Engineer: An aspartate on a helix of nitrogen regulatory protein P-II, from Planctomycetota, sits cradled by a nanobody loop.

The target is: MHTVPLTLLTIIGEGLLRERLITEIERAGAKGYTITECSGSGSRHRRVGELLGENMKLECVVSPEVADKLLGILSDEYFPHFAVIAYLSPVSVIRGDKYV

The starting nanobody is: EVQLVESGGGVVQPGGSLRLSCAASGFDTSLSISYWYRQAAGIERELIASIGLFGSTKYVKSVKGRFTISRDNSENTMYLQMNSLRAEDTGLYYCAKRVFRQTGNTYAVSAVSLYWGQGTLVTVSS

Here is the predicted structure of the unmutated complex.
């Protein structure tokens, strides 16, 4: 069995960021993603757009290089301005060449 | 609290080399995105190099090929090797880190502030 060590990047944030984050993920080189609508308690008040208060969870399995690119973008352009959290989980993937 | 301390600055002739160090104290900051910035007189602080959580490096065009960022996680220390120094490299050099926390096998990133050092002066002059 051949597995490739990769990283699962999970982003939870305001639903209005959906298209922006998809664009960032694709530009950084991610090959695929999954988006789930979700609800929960965030770290910020939902001052902007109560009608847009739903959260989204975005998950993608990425190489370490793509993870670093995305963490940089999130740290510089998203964390200071939006209610967004991210976390990384190491994973082993059968058919890992598909995600790099 | 985390404190970052730069060292290794000094006076060097054009074409020379210096190695800057950034040591972290407090707790282990190896799970981080780490940065070098510089500030020349009268200019805003600029990012010049970074190293990501997984080791990917980035450089601005003016230093690419001459400077190398690296780290030694066993010593909680990051470095900037500066070669082929030029007069325009003169300035105050700062390190900065954005630190992740680990819970089990998961690394959480939240809206946290960047930790900054106080800077080390590099002067390139004949």
């Amino acid at each position: 069995m051949h597995t490739v060590p990769l990283t699962l990047l999970t982003i939870i944030g305001e639903g209005l960021l959906r298209e922006r984050l998809i664009t960032e993920i694709e530009r950084a080189g991610a090959k695929g993603y999954t988006i789930t609508e979700c609800s929960g308690s965030g770290s910020r008040h939902r001052r902007v757009g109560e009608l847009l208060g739903e959260n989204m969870k975005l998950e993608c399995v990425v190489s370490p290089e793509v993870a670093d690119k995305l963490l940089g973008i999130l740290s510089d352009e998203y964390f200071p301005h939006f209610a967004v959290i991210a976390y990384l989980s190491p994973v082993s993937v059968i058919r890992g060449d598909k995600y790099v | 609290e985390v404190q970052l301390v730069e060292s290794g600055g000094g006076v060097v002739q054009p074409g020379g080399s210096l190695r800057l160090s950034c040591a972290a104290s407090g707790f282990d900051t190896s799970l981080s995105i780490s940065y070098w910035y510089r500030q020349a007189a009268g200019i805003e602080r600029e990012l010049i190099a970074s190293i990501g959580l997984f080791g990917s490096t980035k450089y601005v065009k003016s230093v690419k090929g001459r400077f190398t960022i690296s780290r030694d996680n066993s010593e909680n220390t990051m470095y900037l090797q500066m070669n082929s120094l030029r007069a325009e490299d003169t300035g105050l050099y700062y390190c900065a880190k954005r630190v992740f926390r680990q819970t089990g096998n998961t690394y959480a990133v939240s809206a946290v502030s960047l930790y900054w050092g106080q800077g080390t002066l590099v002067t390139v002059s004949s």

How do they meet?

Analyst: With each chain numbered sequentially, that is target Asp68, hydrogen-bonded to the binder's CDR2 backbone. CDR3 pairs with a target strand at Ala86 and Leu88, while target Leu71 and Phe79 offer nonpolar surface. All structures and effects here are computed, and none is confirmed by experiment.

Engineer: What does Y107L in CDR3 do?

Analyst: It is predicted to improve binding, so this design becomes the parent. Leucine keeps the backbone hydrogen bond with target Leu88 and also rests against that residue, perhaps fitting better than tyrosine.

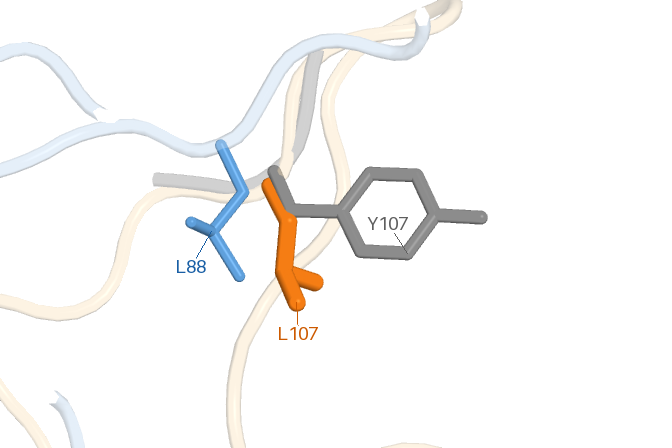
Y107L beside target Leu88, with the old side chain gray, the new orange and the target blue. These views use one predicted model apiece and draw its polar contacts as dashes; the text counts only contacts that most of the models share.

Engineer: And T29I in CDR1?

Analyst: Computed binding goes up, and the swap stays. Neither side chain steadily touches the target. Binder Arg98 gains a hydrogen bond to target Ser75's backbone, while binder Val109 loses packing against target Ala86, so any cause looks indirect.

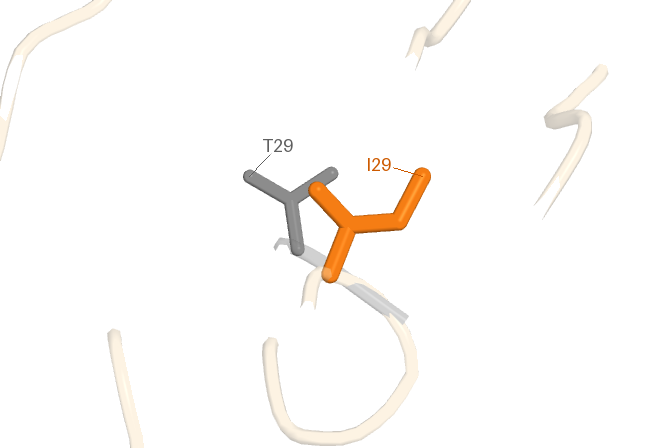
T29I, with no target residue near enough to draw.

Engineer: What about F100I in CDR3?

Analyst: Computed binding goes down. The phenylalanine lies against target Leu71 and Leu88, whereas isoleucine makes no lasting contact, probably for lack of reach.

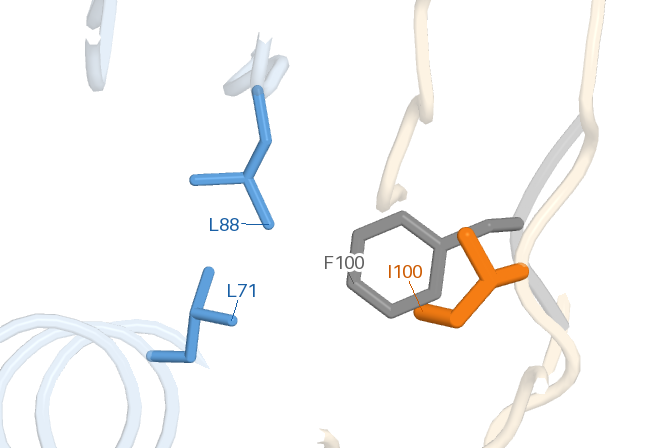
F100I with target Leu71 and Leu88.

Engineer: V112D, further along?

Analyst: Predicted binding is about level, and the parent stays. Neither residue holds a target contact, which may be why the charge is tolerated.

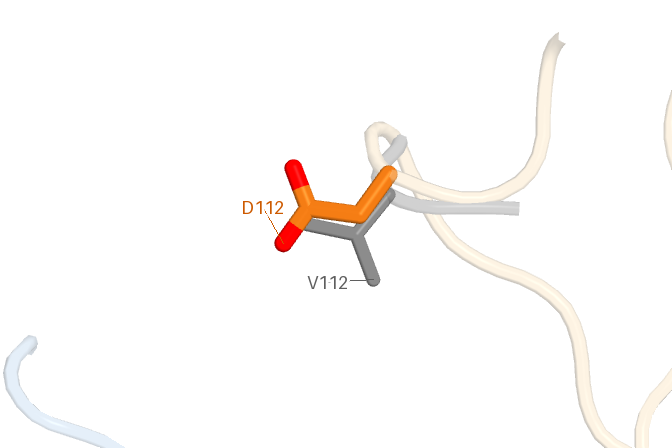
V112D, with no target residue within drawing range.

Engineer: How does L107Y compare?

Analyst: Restoring tyrosine is predicted to impair binding. The backbone bond to target Leu88 persists, and this time tyrosine is the one packing there. That contact comes and goes, so it cannot explain the preference for leucine.

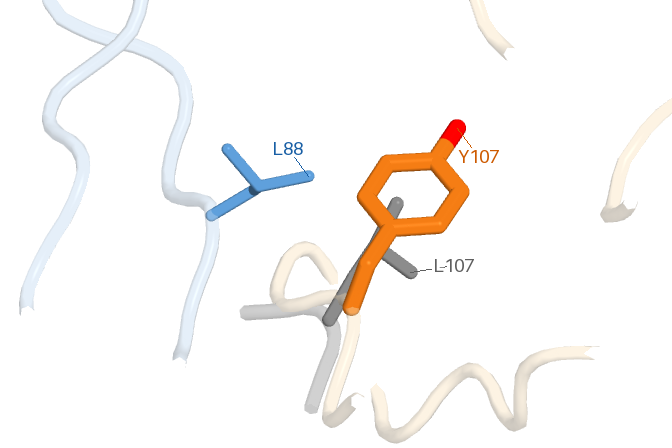
L107Y next to target Leu88.

Engineer: What happens with I33R in CDR1?

Analyst: Computed binding drops sharply. Isoleucine sits against target Leu71, and with arginine no reliable complex emerges. A long, charged side chain presumably suits that nonpolar spot poorly.

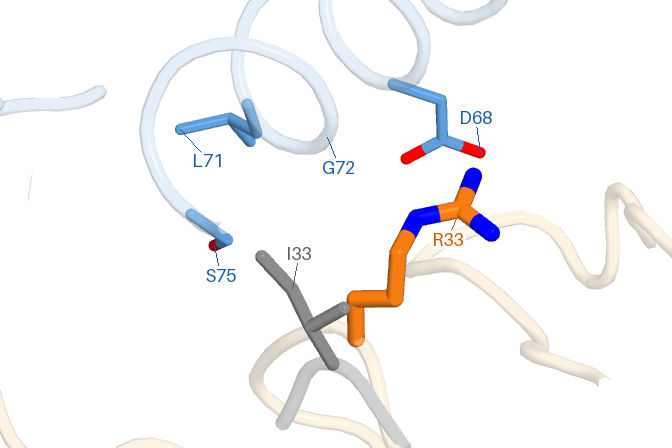
I33R overlaid on the parent's pose, with target Asp68, Leu71, Gly72 and Ser75.

Engineer: And R98Y/N105D/A111G/L114Y, all in CDR3?

Analyst: Together they are predicted to impair binding severely, leaving the nanobody's placement uncertain. In the parent, Arg98 hydrogen-bonds to target Ser75, Arg98 and Ala111 touch target Phe79, and Asn105 meets target Pro90; binder Leu114 has no steady partner. No single swap can be blamed.

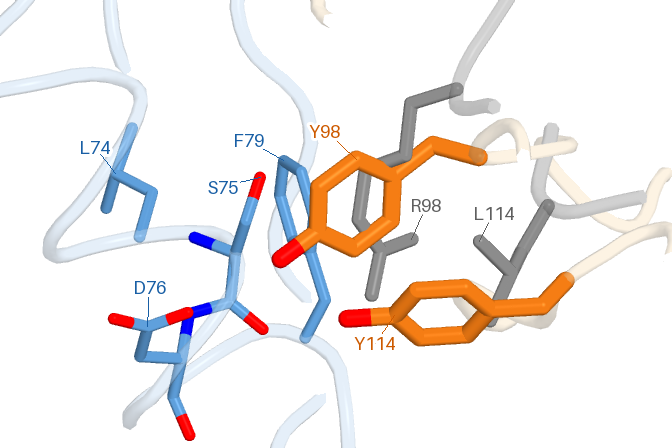
R98Y and L114Y on the parent's pose, with target Leu74, Ser75, Asp76 and Phe79.

Engineer: How about S110K?

Analyst: This one is predicted to impair binding. The CDR3 serine nestles against target Ile85, while lysine gives that up and only grazes target Phe79. It may be too long for the space.

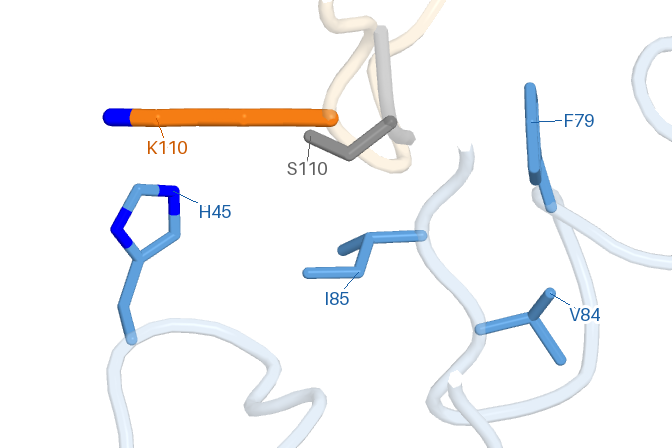
S110K among target His45, Phe79, Val84 and Ile85.

Engineer: What of S56R/A108V/V109D/S110T?

Analyst: Computed binding falls steeply, with no dependable pose. The parent's Ser56 hydrogen-bonds to target Asp68, and its Ala108, Val109 and Ser110 meet target Tyr87, Phe79 and Ile85 respectively. A charge beside that phenylalanine could be costly, but the swaps are not separated.

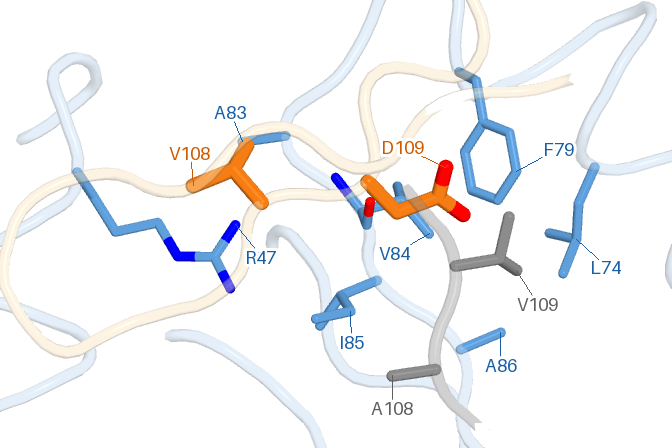
V109D and A108V on the parent's pose, with target residues including Phe79, Ile85 and Ala86.

Engineer: F54V, in CDR2?

Analyst: It is predicted to impair binding greatly. Valine still reaches target Pro64 and Asp68 but loses Ala67. Binder Leu53 and Ser56 also stop packing against target Leu71 and Asp68 respectively, suggesting that the ring helps seat the whole loop.

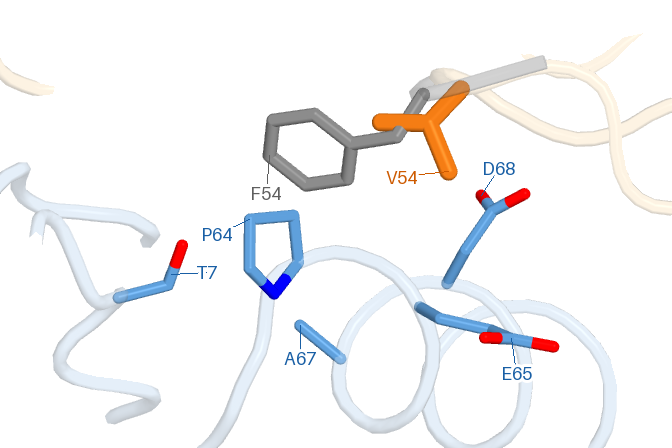
F54V with target Thr7, Pro64, Glu65, Ala67 and Asp68.

Engineer: What does V109G do?

Analyst: Computed binding goes far down, and the complex is poorly defined. Valine touches target Phe79 and shares a backbone hydrogen bond with target Ala86. Glycine removes the nonpolar side chain and probably loosens the strand pairing.

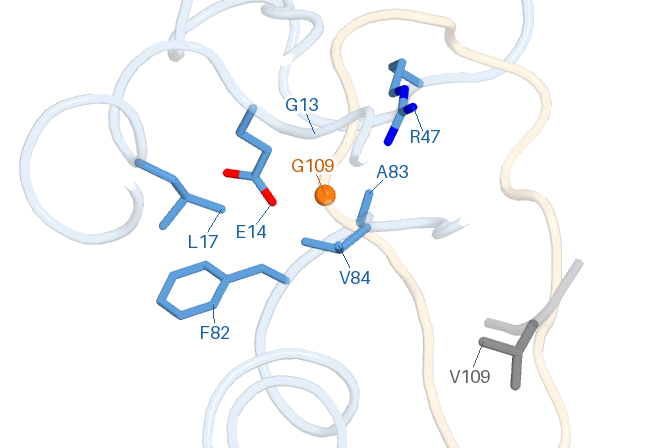
V109G on the parent's pose, with target residues including Phe82, Ala83 and Val84.

Engineer: And nearby, A111M?

Analyst: That swap is predicted to impair binding heavily. Alanine fits against target Phe79, but methionine finds no stable contact, and binder Tyr35 and Arg98 lose their hydrogen bonds to target Ser75. There seems to be little room here.

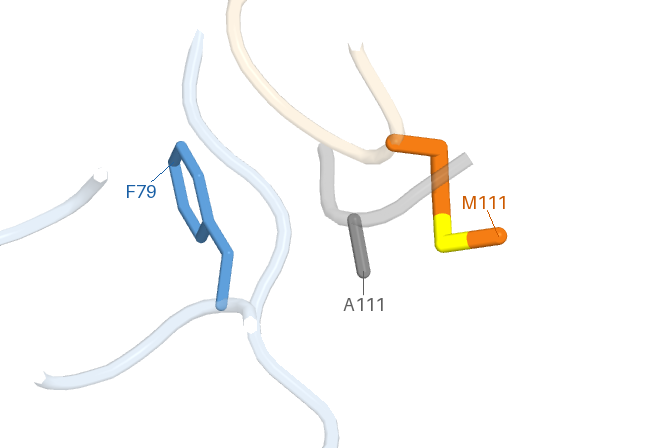
A111M beside target Phe79.

Engineer: How does L107Q fare?

Analyst: Computed binding plunges, and no trustworthy pose remains. The parent's leucine pairs through its backbone with target Leu88, and polar glutamine may be a poor neighbor for that hydrophobic residue.

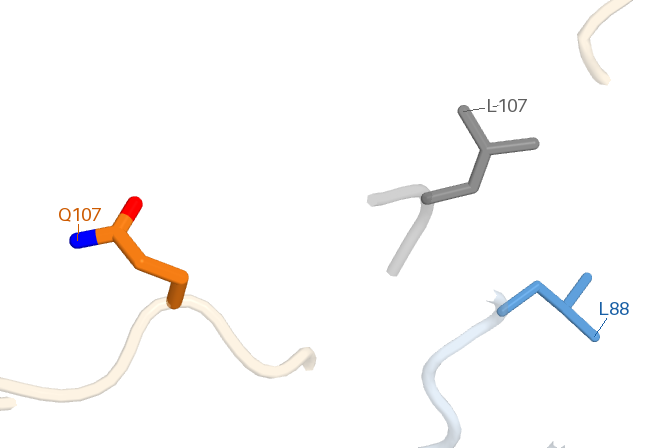
L107Q overlaid on the parent's pose, beside target Leu88.

Engineer: What about L53V in CDR2?

Analyst: It is predicted to impair binding strongly. Valine keeps the backbone bond to target Asp68 and the contact with target Leu71, yet the nanobody shifts. Binder Tyr35 and Arg98 lose hydrogen bonds to target Ser75, and the arginine leaves target Phe79. Perhaps the shorter side chain keeps its contact only by moving the binder.

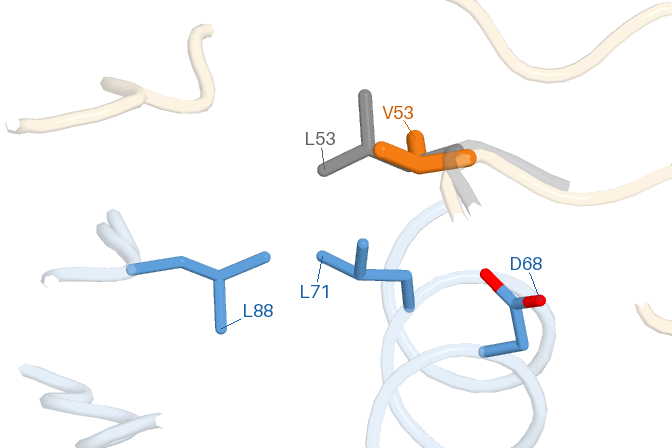
L53V with target Asp68, Leu71 and Leu88.

Engineer: And V109F?

Analyst: Computed binding declines. The ring retains the contact with target Phe79 and the backbone bond to target Ala86, and adds packing on target Ser75 and Ala86. Those contacts don't explain the loss, though crowding is possible.

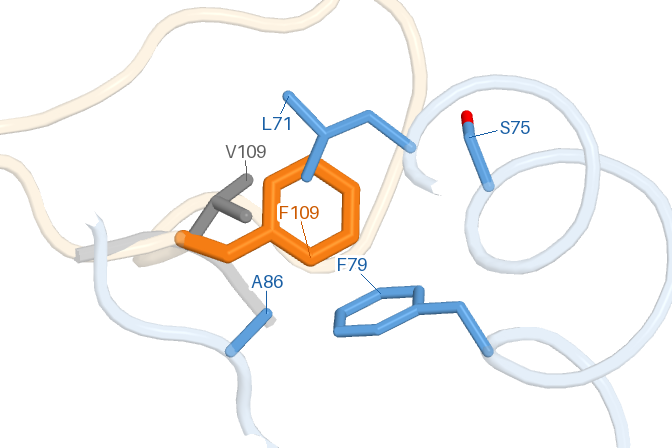
V109F among target Leu71, Ser75, Phe79 and Ala86.

Engineer: What comes of Y35A/F54Y/R98K/S110R?

Analyst: The set is predicted to impair binding severely, and the docking is unresolved. It replaces binder Tyr35 and Arg98, which hydrogen-bond to target Ser75, along with the ring near target Pro64 and the serine on target Ile85. Their shares of the loss are unknown.

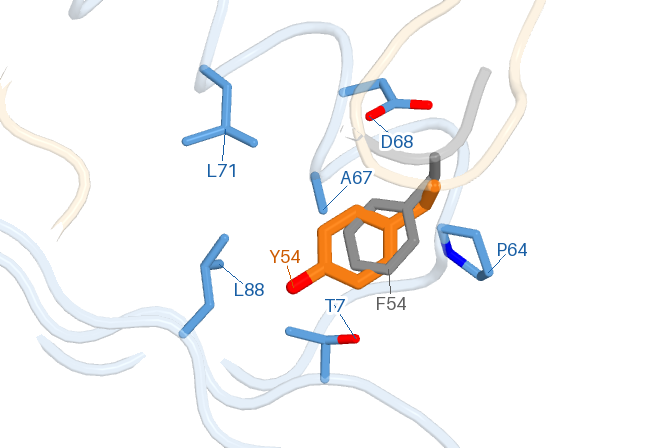
F54Y with target Thr7, Pro64, Ala67, Asp68, Leu71 and Leu88.

Engineer: And F54H/R98L/L107W/S110V?

Analyst: Computed binding goes down a long way, with no settled pose. Histidine brings polarity toward target Ala67, leucine cannot make arginine's hydrogen bonds to target Ser75, and bulk is added near target Leu88 and Ile85. Any of these could contribute.

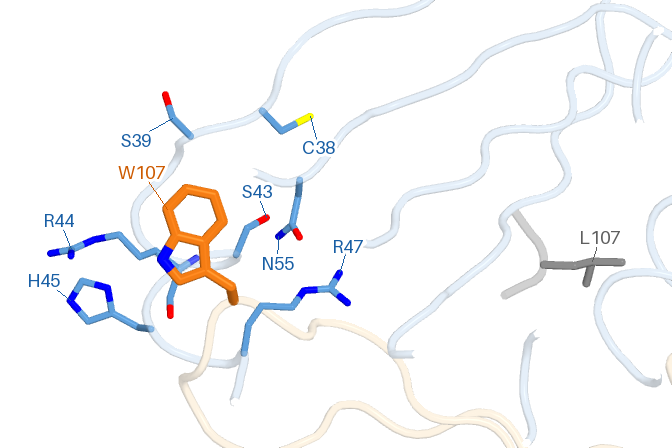
L107W on the parent's pose, with target residues including Arg44, His45 and Arg47.

Engineer: What does T106F do in CDR3?

Analyst: It is predicted to impair binding greatly. Phenylalanine still lies against target Tyr87 but loses threonine's hydrogen bond to target Ser89. Binder Arg98 gains a salt bridge with target Asp76 but leaves target Phe79, and both it and binder Tyr35 lose bonds to target Ser75. The small hydroxyl side chain may help align the loop.

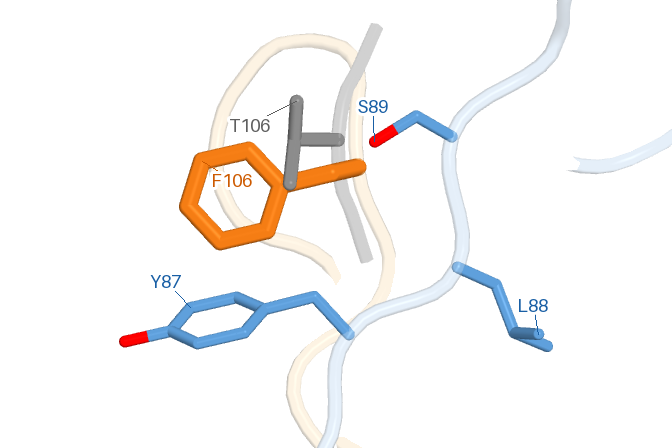
T106F with target Tyr87, Leu88 and Ser89.

Engineer: What about L53F/S56Y/R98Y/S110D?

Analyst: Computed binding goes up, and these swaps are kept. Binder Phe53 packs against target Leu88 where leucine met Leu71. Binder Tyr56 trades serine's side-chain hydrogen bond to target Asp68 for added packing on target Pro64 and Glu65, and both CDR2 positions keep their backbone bonds to the aspartate. Binder Tyr98 covers target Ser75 and Phe79 without arginine's hydrogen bonds, while binder Asp110 stays on target Ile85. Broader aromatic packing may be the reason, but no swap is isolated.

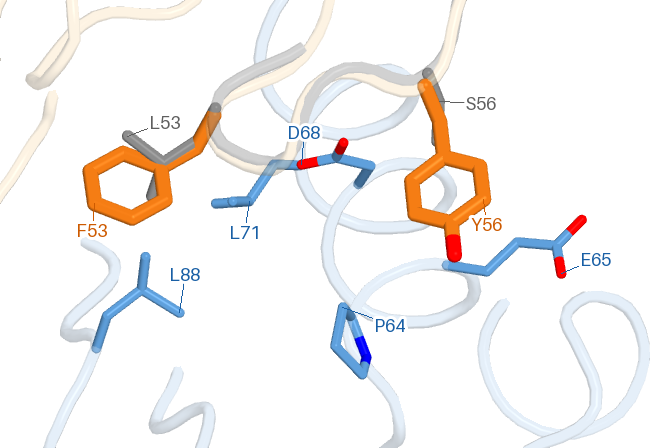
S56Y and L53F with target Pro64, Glu65, Asp68, Leu71 and Leu88.

Engineer: Which design ranks highest overall?

Analyst: That one, carrying T29I/L53F/S56Y/R98Y/Y107L/S110D, with predicted binding far above the start.

Its sequence is: EVQLVESGGGVVQPGGSLRLSCAASGFDISLSISYWYRQAAGIERELIASIGFFGYTKYVKSVKGRFTISRDNSENTMYLQMNSLRAEDTGLYYCAKYVFRQTGNTLAVDAVSLYWGQGTLVTVSS

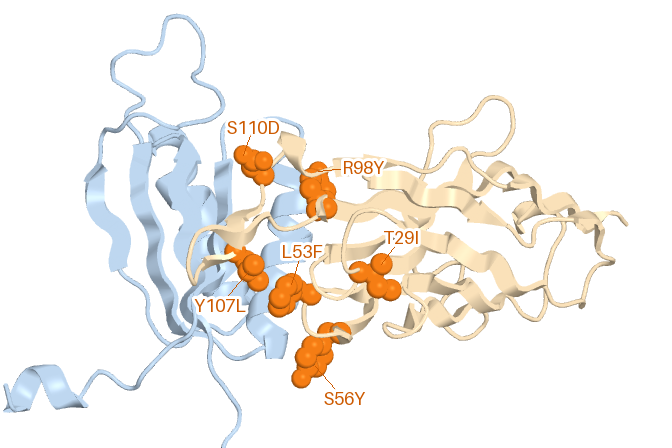
The whole final complex, target pale blue and binder pale orange, with side chains that differ from the start as orange spheres.

Engineer: So what does this target want from a binder?

Analyst: The predictions favor backbone hydrogen bonds supported by well-fitted side chains. Binder positions 53 to 56 hold target Asp68, with Phe54 against the helix and, in the best combination, aromatic neighbors on either side. Binder Leu107 and Val109 pair with the target strand, and these mid-sized aliphatic residues beat the aromatic alternatives.

Around them, the favored binder keeps hydrophobic Ile33 and Phe100 on target Leu71, Thr106 bonded to target Ser89, and small Ala111 against target Phe79. It also retains Tyr35's bond to target Ser75, and carries Ile29 without a steady contact. Its Tyr98 and Asp110 are supported only in combination, and the tyrosine also appears in a much weaker predicted design.

In the binder, the predictions argue against shrinking 53, 54, 100 or 109, adding bulk at 106, 109 or 111, putting glutamine at 107, and placing long, positively charged side chains at 33 or 110.